Tuning a nanobody against ribosomal protein uL1

The target is large ribosomal subunit protein uL1 from Methanobrevibacter smithii.

Target sequence: MTQEVLEAVKEAKEQSKPRNFTQSVDMIVNIRDLDVKKPENRFNEEVTLPNGRGKEVKIGVIADGELIVQAKDAGVALVINKADLEELGKDRKAAKKAANSVDFFIAQADMMPLVGRFLGPILGPRNKMPKPVPASIKLDPLLERLQSTVKVGIKQQPAIQIIVGSQDMSDEDLAENIETVLTVLDRHLDKGRNQIKSMFIKTTMGPIVRVI

Starting nanobody, numbered sequentially along the chain: EVQLVESGGGLVQPGGSLRLSCAASGFPFEYSVISWVRQAPGKGLEWIGRINLVGRARYNPSLKSLVTISRDNSKNTLYLQMNSLRAEDTATYYCAKGRKGDPGASNKIGRLAYWGQGTTVTVSS

The predicted pose of the binder on its target:
């Protein structure tokens, strides 16, 4: 499997046309014999990629008090206090713009009911519901961990598409990240990797390359 | 404040061994990919290798047989073990890392943003 993944990574990069930006590298996995209507077959796991994502991850922080000060000091992509949250609840276009501007949200745990109320309809379908954190957390370690983190999960379709790195990363680093994701899938599938119907690798704008 | 402080350099005879340390502070070490780089007198920078978040190292192919990189997350310390040292290994040795969110920078000297002051290794009879 590792050699087949490595060859597919090389091919996906070779088939990608030059762009004026660095493209992500994605893996797409389709799963057989999985009834996604059963709750036990759905999951969402944060997975740390051993070689990172190769691109800065944009993080939004929904907080007040000390945590919002930490977020501003860290220079996160988006900071939302309680008043901002209420305003976003009244403006669907602004809420969609905010949701699309970041890759992950973190929210102070005691604000999660308000997040659900005001942003739930926007963030839920986008798989961007915030990670709740205590108001007392030191934010910098979490922000750094998220720079190497992807969400791997099954919700409404027996398929995943996830970022496993960027075009600038070595083929070997990308292959190691991909195998890490496959190991996570193996733990969540009753028959493990035998339930993989097909697997593809591509750059963001490039054609798919079949692995399985 | 990101700080990287190298130590363990000194004079060593040809054929000898030396272990360098890089003490890290001011950032979440366990979630950072960190590199070793060296500069021989009058020469350019040479990438030695890097270690990823799960402790797997990759090395410059020309140095692979001579060096081992390891990390101890409980001590926020990166190590470079060097064996069978030669006169051409005389250099200042640095640990370095990329910016927040750019762990891939560890393979590219030009993208390494934070550097220690270095520790000098002299290999001489």
């Amino acid at each position: 499997m590792t050699q087949e993944v490595l060859e597919a990574v090389k091919e996906a990069k070779e088939q990608s046309k030059p762009r004026n930006f660095t493209q992500s590298v994605d893996m797409i996995v389709n799963i057989r014999d999985l009834d996604v209507k059963k709750p036990e077959n759905r999951f969402n796991e944060e997975v740390t990629l051993p070689n990172g994502r190769g691109k800065e991850v944009k993080i939004g922080v929904i907080a007040d008090g000390e945590l919002i000060v930490q977020a501003k000091d860290a220079g996160v992509a988006l900071v939302i206090n309680k008043a901002d949250l209420e305003e976003l609840g009244k403006d669907r276009k602004a809420a969609k713009k905010a949701a699309n501007s970041v890759d992950f949200f973190i929210a102070q745990a005691d604000m999660m009911p308000l997040v659900g109320r005001f942003l739930g309809p926007i963030l839920g379908p986008r798989n961007k519901m915030p990670k709740p954190v205590p108001a007392s957390i030191k934010l910098d370690p979490l922000l750094e961990r998220l720079q190497s983190t992807v969400k791997v999960g099954i919700k409404q379709q027996p398929a995943i598409q996830i970022i496993v790195g960027s075009q600038d990363m070595s083929d070997e680093d990308l292959a190691e990240n991909i195998e890490t994701v496959l190991t996570v899938l193996d733990r969540h599938l009753d028959k493990g990797r035998n339930q993989i119907k097909s697997m593809f690798i591509k750059t963001t704008m490039g054609p798919i390359v079949r692995v399985i | 404040e990101v700080q990287l402080v190298e130590s363990g350099g000194g004079l060593v005879q040809p054929g000898g061994s030396l272990r360098l340390s890089c003490a890290a502070s001011g950032f979440p070490f366990e979630y950072s990919v960190i590199s070793w780089v060296r500069q021989a007198p009058g020469k350019g920078l040479e990438w030695i290798g890097r270690i990823n978040l799960v402790g797997r190292a990759r090395y410059n192919p020309s140095l692979k047989s001579l060096v081992t990189i390891s990390r101890d997350n409980s001590k926020n310390t990166l190590y470079l073990q060097m064996n069978s040292l030669r006169a051409e290994d005389t250099a200042t040795y640095y640990c370095a890392k990329g910016r927040k969110g750019d762990p891939g920078a560890s393979n590219k000297i030009g993208r390494l943003a934070y550097w220690g002051q270095g520790t000098t290794v002299t290999v001489s009879s």

Every structure and every effect on binding described here is predicted by computation rather than measured.

The first mutant, P28T in CDR1, ranks better than the starting design. The binder's Pro28 rests against target Pro141 and Glu144 on a helix. Threonine gives up Pro141 but stays against Glu144 and hydrogen bonds to it through both backbone and side chain. Proline has neither a backbone NH nor a hydroxyl to donate, which probably explains the gain, although CDR3 also picks up contacts, including a backbone hydrogen bond from Gly101 to target Lys55. This becomes the baseline.

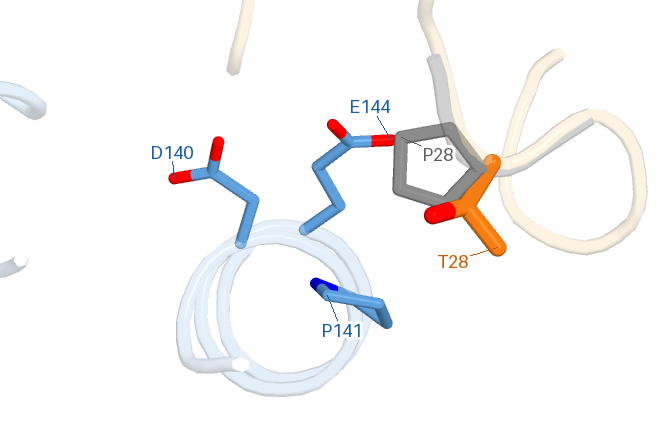
P28T beside target Asp140, Pro141 and Glu144, with the old side chain in gray, the new one in orange and target residues in blue. Dashes in these pictures mark polar contacts in a single prediction; some don't hold up in repeat predictions, and the text doesn't count them.

Making G101S and N107Y together in CDR3 is computed to be unfavorable. Ser101 moves the backbone hydrogen bond from target Lys55 to Glu56. Binder Asn107 has no stable partner in the baseline, whereas Tyr107 hydrogen bonds to target Ser170 and Asp173. Binder Arg50, meanwhile, loses its hydrogen bond to target Asn51. That loss may outweigh the additions, but neither change can be blamed individually, and both are dropped.

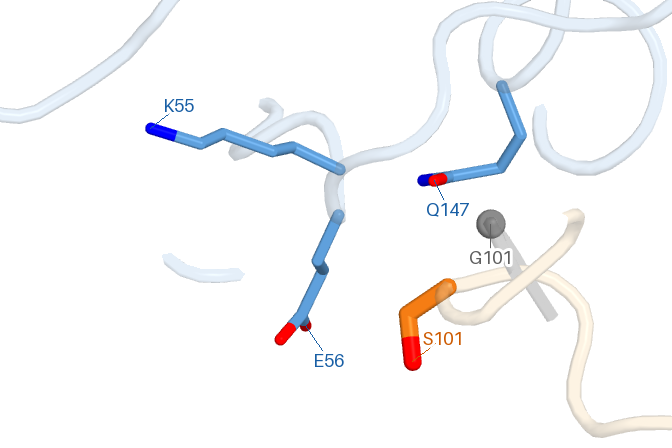
G101S with target Lys55, Glu56 and Gln147.

With P103N in CDR3, the nanobody is expected to be a stronger binder. The proline lies against target Asn51, Gly52 and Gly54, while the asparagine instead hydrogen bonds to target Ser148. Binder Tyr31 also regains contact with target Glu144. A polar amide seems to suit this spot better than a rigid ring, and P103N joins the baseline.

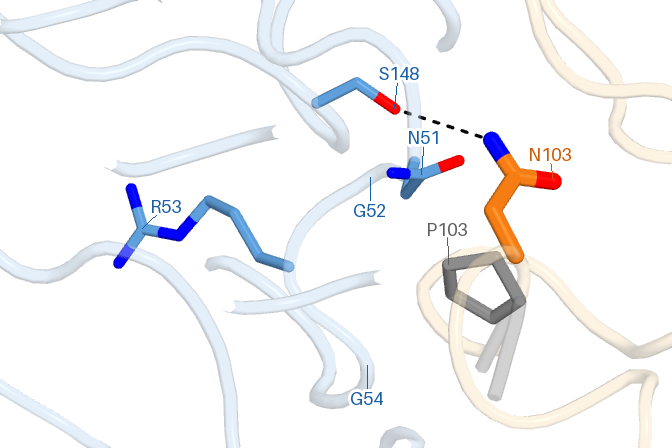
P103N with target Asn51, Gly52, Arg53, Gly54 and Ser148.

The neighboring change, G104M, ranks far worse. Binder Gly104 makes a backbone-to-backbone hydrogen bond with target Asn51. Methionine exchanges it for contact with target Asp168 and Met169, and binder Lys108 loses its hydrogen bond to the Asp168 backbone. Having no side chain probably lets glycine bring the two main chains close together. Gly104 stays.

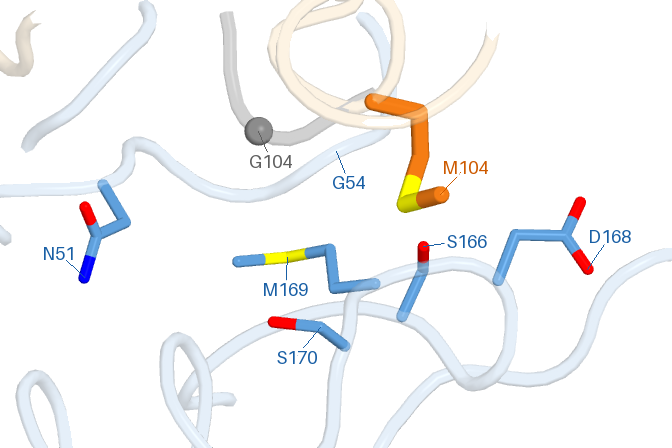
G104M with target Asn51, Gly54, Asp168 and Met169.

In CDR2, N52Y is computed to be strongly unfavorable. Binder Asn52 sits against target Pro50 and hydrogen bonds to both Asn51 and Glu176, linking a target loop and helix. The tyrosine mutant cannot be placed reliably on the target, so there are no new contacts to interpret. Plausibly the ring is too large to do the small amide's job. The baseline keeps Asn52.

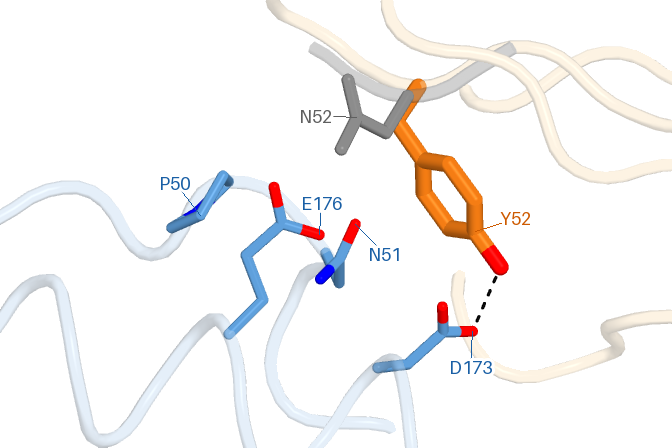
N52Y with target Pro50, Asn51, Asp173 and Glu176.

The mutant combining L53Q in CDR2 with K108R in CDR3 is expected to be a much weaker binder. Gln53 retains leucine's backbone hydrogen bond and contact with target Pro50, and adds a hydrogen bond to Ser148. Arg108 reproduces lysine's interactions with target Asp168, salt bridge included. Elsewhere, new salt bridges appear, while binder Thr28 and Tyr31 lose close packing against target Glu144. These contacts do not explain so large a drop. Neither change is kept.

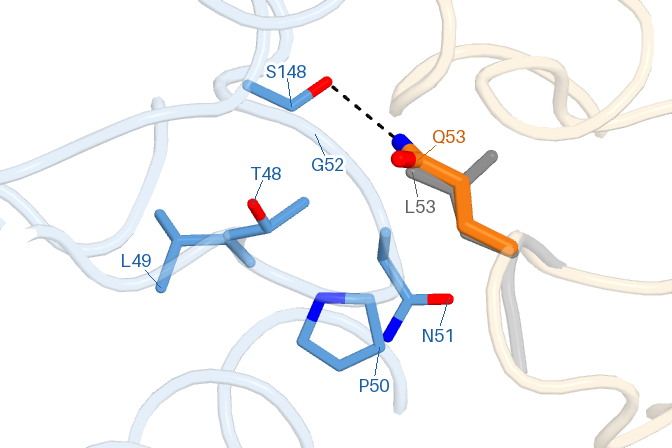
L53Q with target Thr48, Leu49, Pro50, Asn51 and Ser148.

Pairing A105L with N107Y in CDR3 is computed to be favorable. In the baseline, binder Ala105 only grazes target Asp168, and binder Asn107 hardly reaches target Ser170. Leu105 now lies across target Gly54, Asp168 and Met169, while Tyr107 leans on Ser170 and hydrogen bonds to the backbone of Asp168 and Ser170. The larger side chains appear to cover loop surface that was going unused, though the credit belongs to the pair. Both enter the baseline.

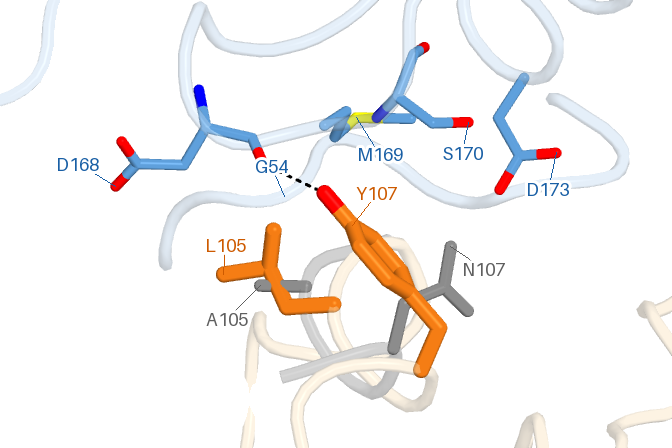
A105L and N107Y with target Gly54, Asp168, Met169, Ser170 and Asp173.

Back in CDR1, T28R ranks worse. Arginine touches target Pro141 and Glu144 and keeps the backbone hydrogen bond to Glu144, but threonine's side-chain hydrogen bond is gone. No salt bridge replaces it, despite the opposite charges. As with proline, this suggests that a well-placed hydroxyl is worth more than extra contact along the helix. Thr28 remains.

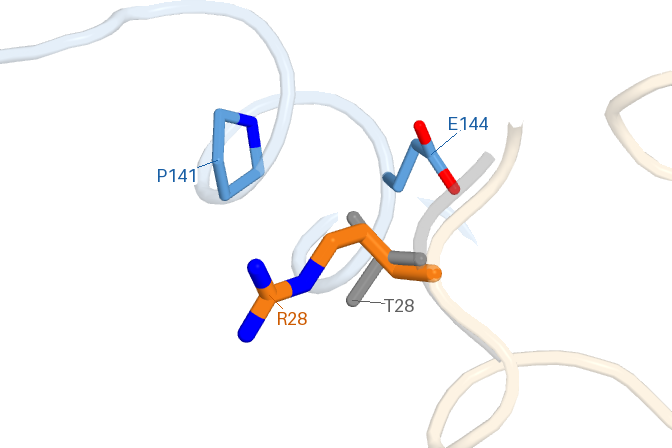
T28R with target Pro141 and Glu144.

On its own, G101S ranks about the same as the baseline. Serine contacts target Glu56 in place of glycine's backbone hydrogen bond to Lys55, and binder Lys100 loses its salt bridge to Glu56. The loop seems able to rearrange here at little net cost. The change is not adopted.

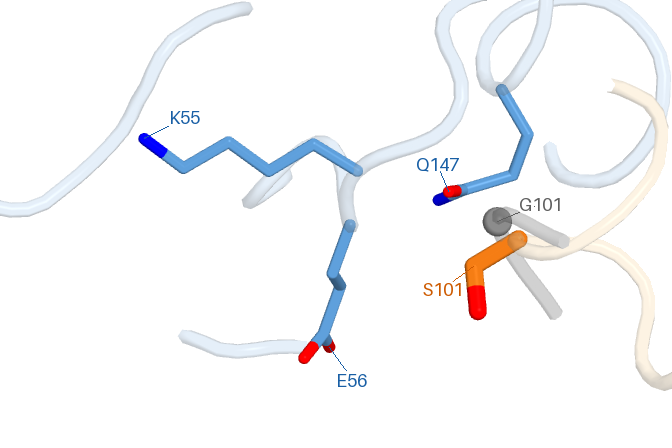
G101S with target Lys55, Glu56 and Gln147.

L105M is computed to be roughly neutral. Methionine covers the same target residues as leucine, namely Gly54, Asp168 and Met169. Binder Tyr107 and Lys108 lose some contact while CDR2 gains some. A nonpolar side chain of similar size apparently serves equally well, and the baseline retains leucine.

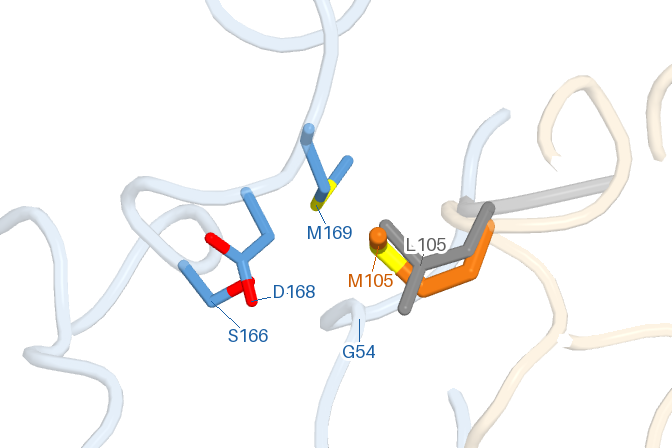
L105M with target Gly54, Ser166, Asp168 and Met169.

Y31Q in CDR1 together with R111N in CDR3 is expected to give a weaker binder. Gln31 touches target Glu144 and Arg145, as the tyrosine does. Binder Arg111 only brushes target Asp168, and asparagine there finds no lasting partner. The contacts hardly differ, so the cause is unclear; losing a broad aromatic face or a positive charge near an acidic surface could each contribute. Both changes are discarded.

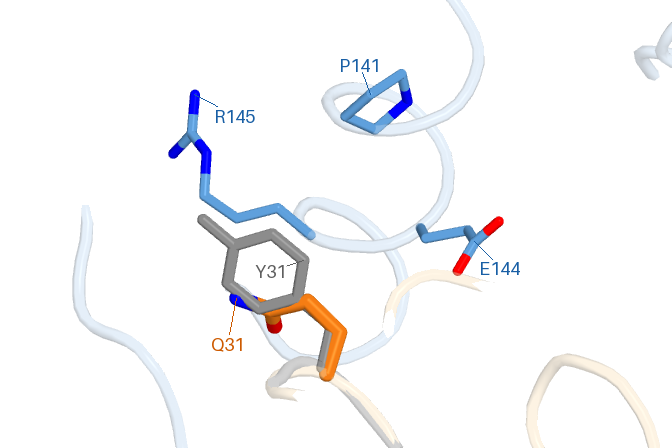
Y31Q with target Pro141, Glu144 and Arg145.

R56N in CDR2 leaves the ranking essentially unchanged. Arginine's salt bridge to target Glu176 becomes a hydrogen bond from asparagine. Binder Lys108 gains a salt bridge to target Asp168, while binder Lys100 loses one to target Glu56. A neutral donor may therefore be enough at this position, but with no gain, Arg56 stays.

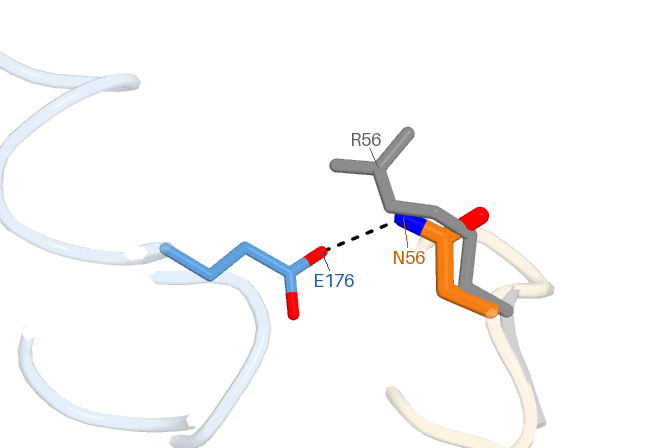
R56N with target Glu176.

Repeated on the baseline that now carries Leu105 and Tyr107, G104M again ranks far worse. This time methionine settles against target Asn51 and Gly52, but the backbone hydrogen bond to Asn51 is still lost. So are the hydrogen bonds from binder Arg50 to target Asn51 and from binder Asn103 to target Ser148. A large penalty in both backgrounds supports the idea that bulk here disrupts a close backbone fit. Glycine is retained.

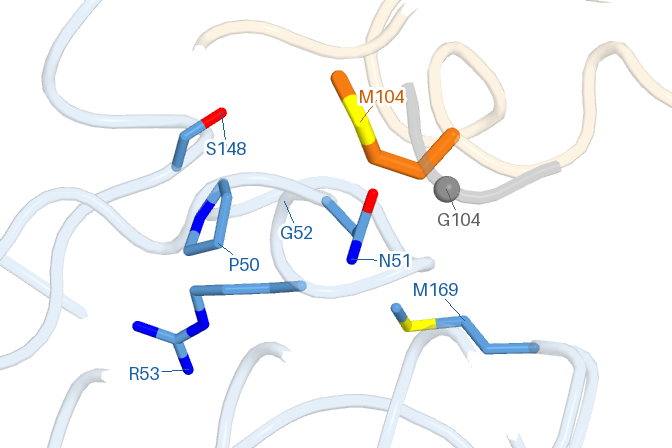
G104M with target Pro50, Asn51, Gly52, Ser148 and Met169.

L105F is computed to be unfavorable. Phenylalanine reaches target Gly54, Asp168 and Met169 just as leucine does. Binder Tyr107 and Lys108 lose contacts, but they do so in the neutral methionine mutant too. The additional loss is the backbone hydrogen bond between binder Gly101 and target Lys55, yet G101S sheds that without penalty. The rigid ring may fit less comfortably, though no single contact accounts for the result. Leu105 stays.

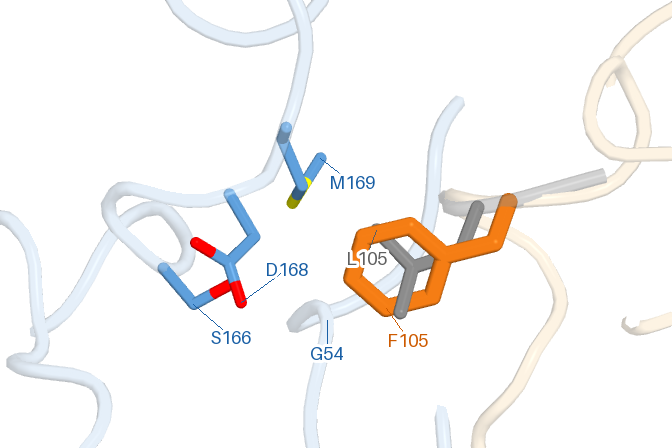
L105F with target Gly54, Ser166, Asp168 and Met169.

The best design overall carries P28T, P103N, A105L and N107Y. It ranks far better than the starting nanobody, and its interface is predicted with confidence.

Final sequence: EVQLVESGGGLVQPGGSLRLSCAASGFTFEYSVISWVRQAPGKGLEWIGRINLVGRARYNPSLKSLVTISRDNSKNTLYLQMNSLRAEDTATYYCAKGRKGDNGLSYKIGRLAYWGQGTTVTVSS

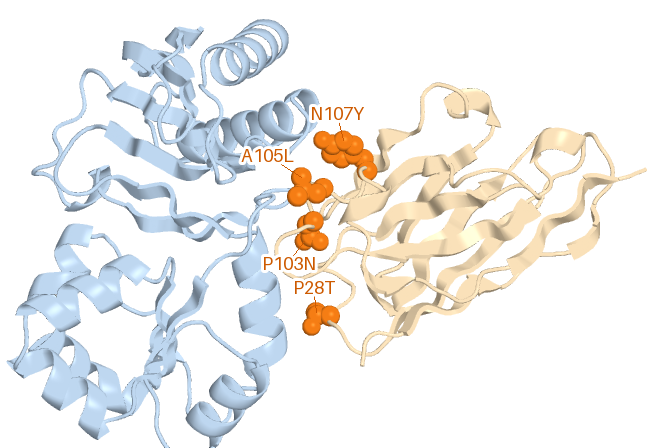
The final complex, with the target in pale blue, the binder in pale orange and the side chains that differ from the start as orange spheres.

The predictions favor a binder that fits closely against the target loop around Pro50 and Asn51. On the binder, that means a small amide at 52, glycine at 104, and backbone hydrogen bonds from Leu53 and Gly104, with Leu53 and Val54 covering the target proline. Short polar side chains do well where they have a specific partner: Thr28 for target Glu144 and Asn103 for target Ser148. The target stretch from Asp168 to Ser170 is best served by leucine or methionine at binder position 105, together with Tyr107. Binder Arg50, Arg56 and Arg58 meet the acidic target helix bearing Asp173 and Glu176, although asparagine is tolerated at 56, as is serine at 101.

The predictions disfavor bulky replacements at binder positions 52 and 104 especially, and also phenylalanine at 105 and proline or arginine at 28. They argue against L53Q with K108R and Y31Q with R111N too, though only as pairs. Extra contacts alone do not reliably improve a design here, particularly when they cost a hydrogen bond to target Asn51.